The binder in this run covered a stretch of β-strand on its target, along with a neighbouring loop and the edge of a helix. This surface offered exposed backbone for pairing, hydrophobic side chains for packing and a scattering of charges. The target was an AbrB/MazE/SpoVT family DNA-binding domain-containing protein from a Candidatus Lokiarchaeota archaeon, and the binder was a nanobody. The structures and binding effects described here may be plausible, but all were computed and none was measured.

Target sequence: MKDIVFLSVDSSGVLGFSIKQNVLDTLQLKWKELIEIEIFKEYKGQASFVLLRKIRKFGSSFGVSIPKKLVKELNFKKDESLQVDLRKPS

Starting nanobody: QVQLQESGGGLVQAGGSLRLSCAASGTVIINYDLGWYRQAPGKQREWVAGITTRGSTNYADFVKGRFTISRDNAKNTVFLQMNSLKPEDTAVYYCNRDIGDPYIYIRPWGKGTQVTVSS

A model of the two together, with the target as the first chain:
Amino acid sequence: MKDIVFLSVDSSGVLGFSIKQNVLDTLQLKWKELIEIEIFKEYKGQASFVLLRKIRKFGSSFGVSIPKKLVKELNFKKDESLQVDLRKPS
Amino acid sequence: QVQLQESGGGLVQAGGSLRLSCAASGTVIINYDLGWYRQAPGKQREWVAGITTRGSTNYADFVKGRFTISRDNAKNTVFLQMNSLKPEDTAVYYCNRDIGDPYIYIRPWGKGTQVTVSS
């Protein structure tokens, strides 16, 4: 499912984004399961890359964190928008 | 753009051998670290072996000593020699860029090649 997400910081200081409940329901995914996230941002010479992340509690909803390695390498910031494609892992 | 075509799979008895090939097009592999991955039904795709641009190799513990990864840059191809095959090696095998992180990867995946090991 293609979407635009906005990066935020949760109460523990972790950068990530919320996933809408209707997206999780459509993908048949729930808390503690893995989600596949294609991020359309240049990385290692490619126009996009894919993350595999565990769905966690994020604020008052569910979401995913961005790995600290990528936050540093790609200079991700709070309130930045990302184009993504959210998928159930195959 | 980049296209990967795996081949060489099949049905083999336990203890047997297979050699998988991965032909790349749309790019030259000389500039990339490459790896083999596998996925059994109902399981997550897992890394099997990797080979660097300089030819250095690394293997998952469950295949170490049985599998050998190699590359032929002139043929734009990477290989996986699989010896002493076990039923638990049954999976679809894929090649891709090895990014050095098992949770980050580049699409697309090829169609893969089925390996079935009978007891």

Residues are numbered sequentially along each chain, not by an antibody scheme. At the start, the binder's CDR3 loop made most of the contacts. Its Y103 and Y105 paired backbone to backbone with target L52 and V50, while I104 lay against target L51 and L70, and R107 formed a salt bridge with target E38. Each trial edited the incumbent, the best design so far.

Trial 1 combined R97K, Y103N and Y105D in CDR3, and the model judged the result far less likely to bind. No reliable pose emerged. The binder's tyrosines had covered target L52 and V50, which small polar side chains would do poorly. Aspartate also put a negative charge where Y105 had hydrogen-bonded to target E36, though no single edit could be blamed.

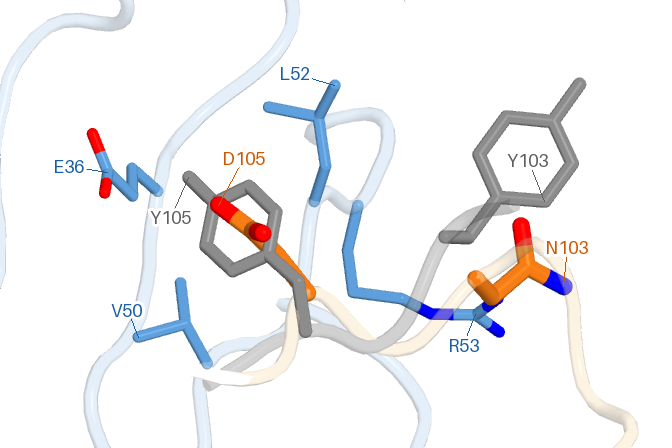
Y105D and Y103N near target E36, V50 and L52, with old side chains in gray, new ones in orange and target residues in blue. These views use one predicted model apiece and draw its polar contacts as dashes; the text goes by what most predictions agree on, which may be fewer bonds.

Trial 2 made the single edit I104L, and the predicted likelihood of binding fell steeply. The model could no longer place the binder with confidence. Leucine is as hydrophobic as isoleucine but branches farther from the backbone, so the fit against target L51 and L70 probably depended on shape.

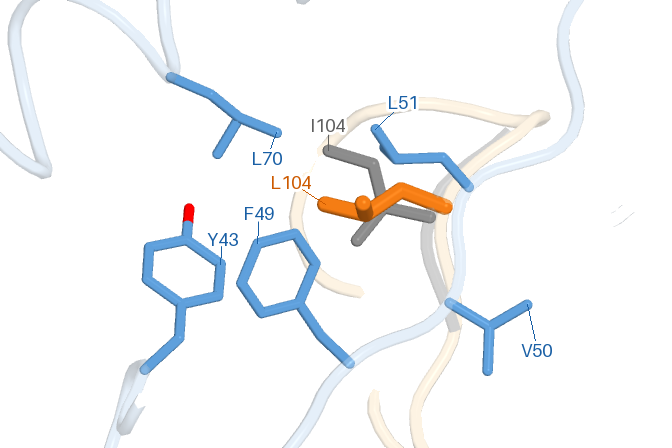
I104L among target Y43, F49, L51 and L70.

In trial 3, I99V with Y105G left the binder much less likely to bind, by the model. No pose was convincing. Valine shortened a side chain that had rested on target Y43 and K44. Glycine removed the ring lying over target E36 and V50, and may also have loosened the paired backbone.

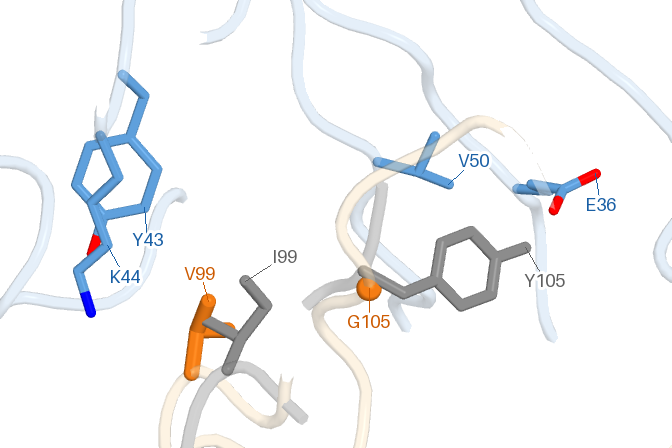
I99V and Y105G beside target E36, Y43, K44 and V50.

Trial 4 tried I99T, which the model found more likely to bind. Binder residue 99 gave up its packing on target Y43 and K44 and made a backbone hydrogen bond to target K69. Binder D33 gained a salt bridge with target K44, and I104 reached target P67 and K69. Meanwhile, binder R97 lost its hydrogen bond to target K44, and framework residues Q39 and Q44 left target S90 and L34. The smaller, more polar threonine seemed to let the binder settle differently, and I99T was carried forward.

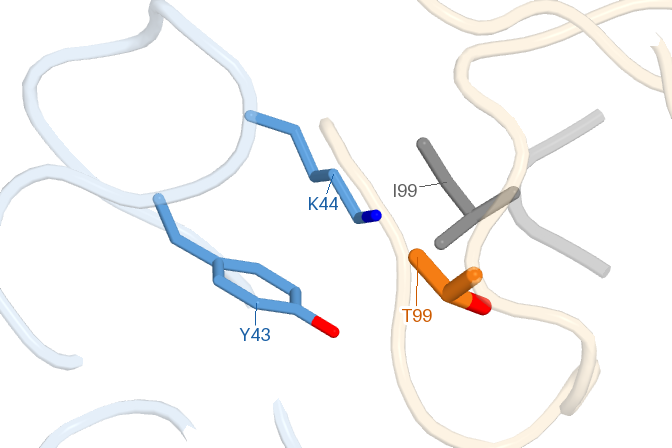
I99T next to target Y43 and K44.

With Y103P in trial 5, binding became far less likely in the model. No dependable pose remained. Proline has no amide hydrogen and restricts the backbone, so it plausibly disrupted the pairing with target L52, besides removing the ring that had covered that leucine.

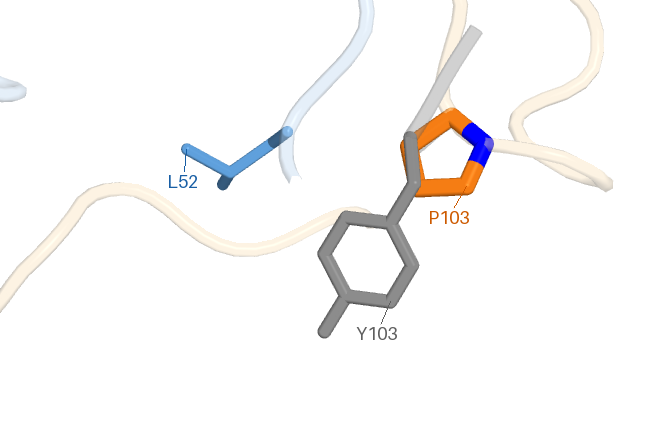
Y103P beside target L52.

Trial 6 paired Y103W with Y105I and was predicted less likely to bind. Binder W103 kept both the pairing and the packing with target L52. I105 still paired with target V50 but no longer packed on it or hydrogen-bonded to target E36, and the binder's D33 salt bridge disappeared. The contacts pointed toward position 105, without isolating it.

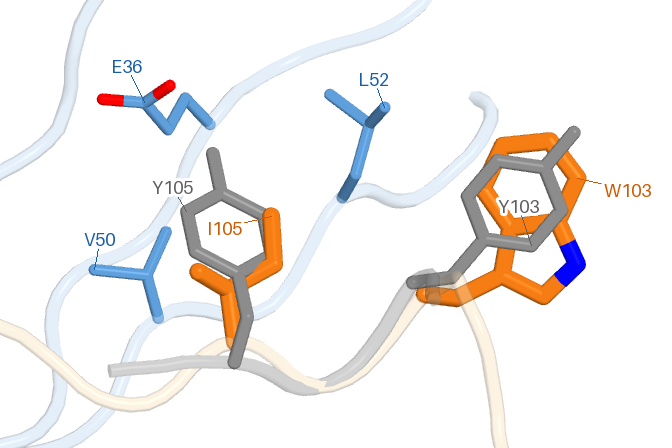
Y103W and Y105I along target E36, V50 and L52.

R97Q, in trial 7, left the modelled likelihood of binding about the same. The binder's arginine had leaned on target Q46, whereas glutamine hydrogen-bonded to that residue and to the backbone of target K44. The D33 salt bridge and some I104 packing were lost on the binder, perhaps cancelling the gain. The incumbent kept R97.

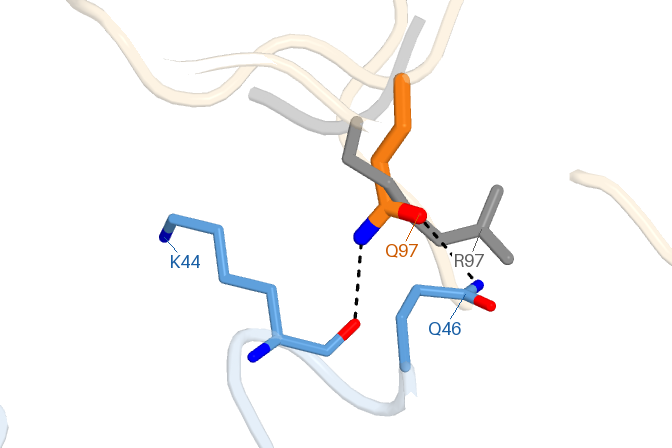
R97Q near target K44 and Q46.

Trial 8 introduced Y105F, and the model rated it less likely to bind. Phenylalanine packed on target E36 and V50 and preserved the backbone pairing, but lacked the hydroxyl that had bonded to E36. The binder also reverted toward its starting contacts. For a ring of this size, the hydroxyl appeared to be useful.

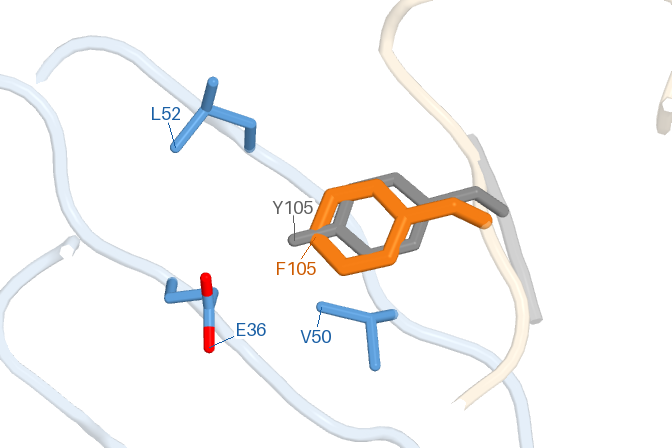
Y105F beside target E36, V50 and L52.

D98H and Y103A came together in trial 9 and lowered the predicted chance of binding. Binder residue 98 only grazed target K44 before and after. A103 still paired with the backbone of target L52 but no longer packed against it, suggesting that the ring added something beyond pairing. The lost charge at 98 may also have mattered.

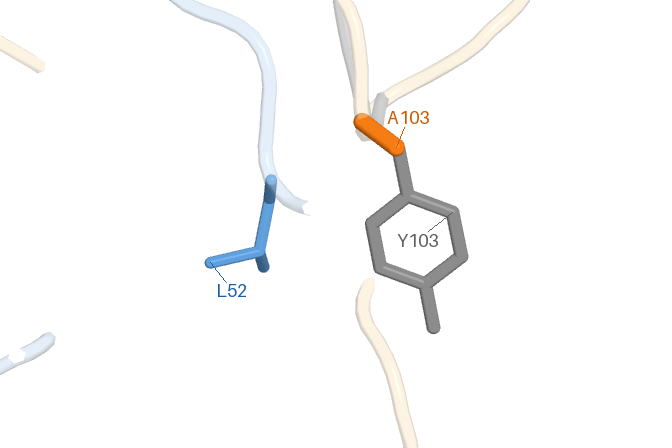
Y103A opposite target L52.

Trial 10 combined Y32W in CDR1 with R97K and I106V, giving a design far less likely to bind, by the model. Its placement was uncertain. Binder Y32 had merely brushed the target's K44 to Q46 loop, R97 had rested on target Q46, and I106 on target Q46 and F49. Shortening both CDR3 side chains may have left that loop unsupported.

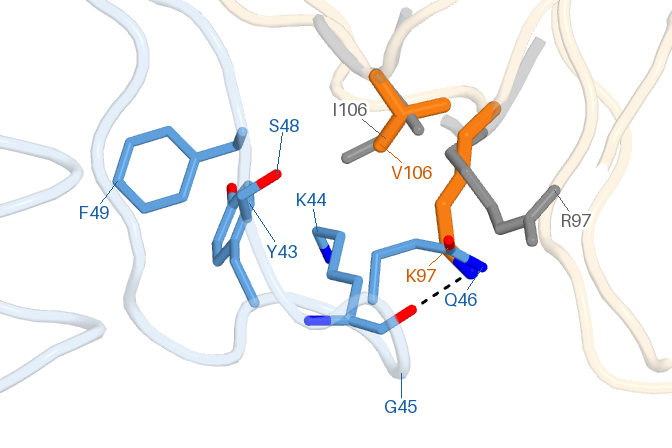
I106V and R97K near target Y43, K44, Q46 and F49.

In trial 11, the CDR1 edit D33M made binding less likely in the model. Neutral methionine could not replace the salt bridge with target K44 and found no lasting contact of its own. An acid seemed better suited to this spot near the lysine.

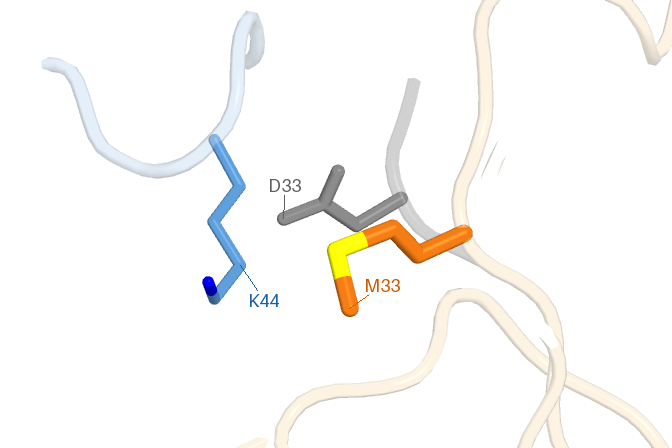
D33M near target K44.

Trial 12 brought Y32W together with D33E, and the predicted chance of binding rose. Binder E33 kept the salt bridge, while R97 and T99 gained contacts with the same target K44. W32 hardly touched target Q46. The longer acid may have accommodated the lysine better, but the edits were not separated, and both entered the incumbent.

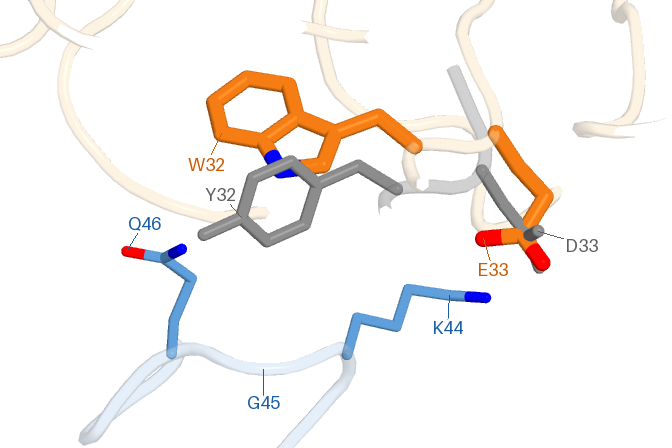
Y32W and D33E beside target K44, G45 and Q46.

Trial 13 combined W32Y, Y105W and I106F, and was more likely to bind, by the model. Binder W105 lost the hydrogen bond to target E36 but spread across E36, V50 and L52, with its backbone pairing intact. Binder F106 lay against target Y43, K44, Q46 and F49, where isoleucine had reached only Q46. The restored Y32 made no steady contact. The framework contacts returned, while the binder's E33 salt bridge and T99 hydrogen bond lapsed. Broader aromatic packing probably outweighed those polar losses, and all three edits were kept.

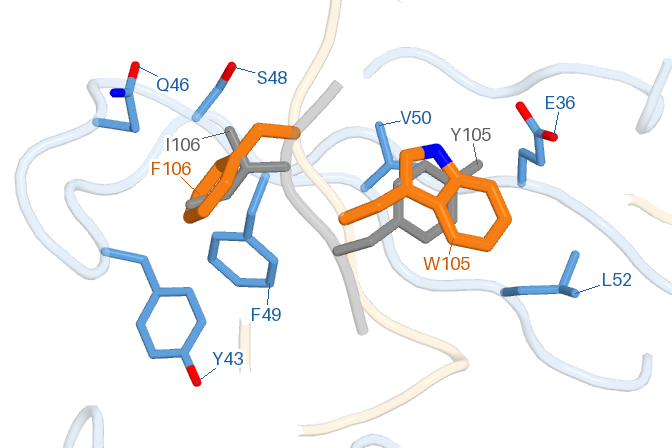
I106F and Y105W against target E36, Y43, Q46, F49, V50 and L52.

After R97Y, Y103F and F106I in trial 14, the model considered binding much less likely. Binder Y97 packed on target Q46 in place of hydrogen-bonding to the backbone of target K44. I106 lost target F49, while F103 behaved like the tyrosine it replaced. The framework contacts vanished and the E33 salt bridge returned, but these exchanges did not clearly explain so large a drop.

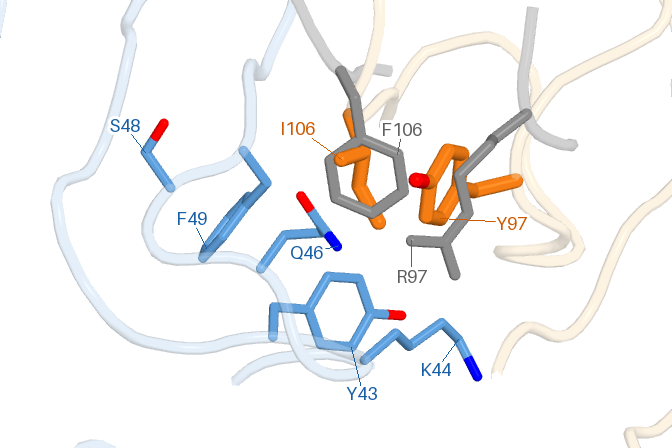
F106I and R97Y near target Y43, K44, Q46 and F49.

Trial 15 made Y103D, I104D and R107W, and the computed likelihood of binding dropped sharply. The model found no trustworthy pose. The aspartates replaced side chains that had packed on target L52 and on target Y43, F49, L51 and L70, where burying charge would be costly. Tryptophan also removed the means of forming a salt bridge with target E38.

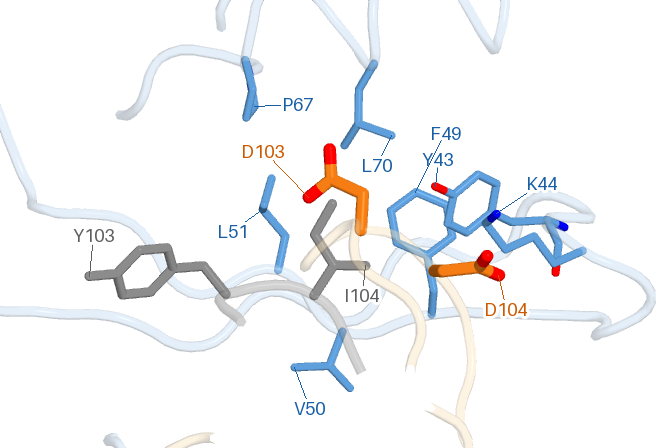
I104D and Y103D laid onto the earlier design's pose, near target Y43, F49, L51, L52 and L70.

Trial 16 tested I104V, W105Y and R107L, a combination predicted less likely to bind. Binder V104 reached only target L70, losing Y43, F49 and L51. Y105 regained the hydrogen bond to target E36 but gave up L52. L107 lost the salt bridge to target E38, although it also removed a like charge near target R87. Thinner packing and the missing bridge probably shared the cost.

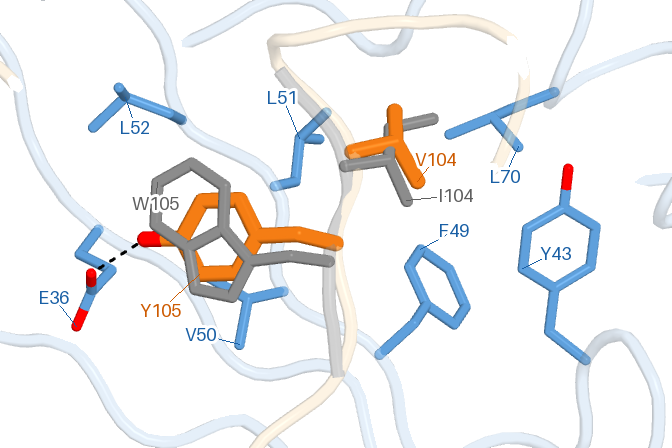
W105Y and I104V near target E36, F49, V50, L51, L52 and L70.

The best design overall came from trial 13. It carried D33E, I99T, Y105W and I106F, and was predicted far more likely to bind than the start, with a confidently modelled interface.

Final nanobody: QVQLQESGGGLVQAGGSLRLSCAASGTVIINYELGWYRQAPGKQREWVAGITTRGSTNYADFVKGRFTISRDNAKNTVFLQMNSLKPEDTAVYYCNRDTGDPYIWFRPWGKGTQVTVSS

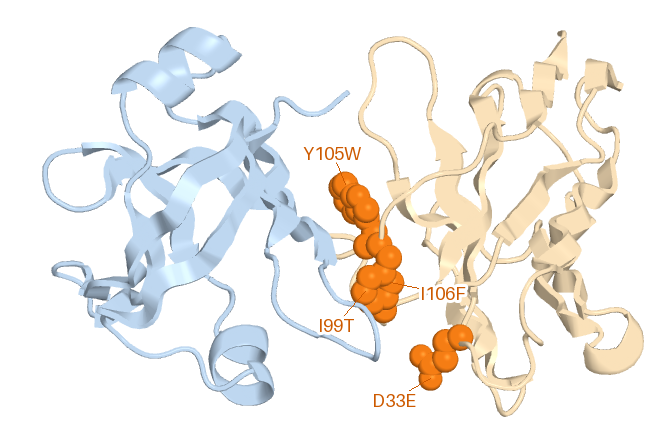
The whole final complex, with the target in pale blue, the binder in pale orange and side chains that differ from the start as orange spheres.

Against this target, the predictions favored an interface carried by binder residues 103 to 107, paired with the backbone of target V50 and L52. They preferred an aromatic ring at 103 over target L52, and isoleucine at 104 against target Y43, F49, L51 and L70. Tryptophan at 105 and phenylalanine at 106 were favored together, covering the strand and the adjoining loop. Arginine at 107 supplied the bridge to target E38, though it was never tested alone. Around this core, threonine was preferred to isoleucine at 99, an acid to methionine at 33, and either arginine or glutamine served at 97. The predictions argued against proline at 103, even a leucine swap at 104, and combinations that put small or acidic side chains on the hydrophobic core.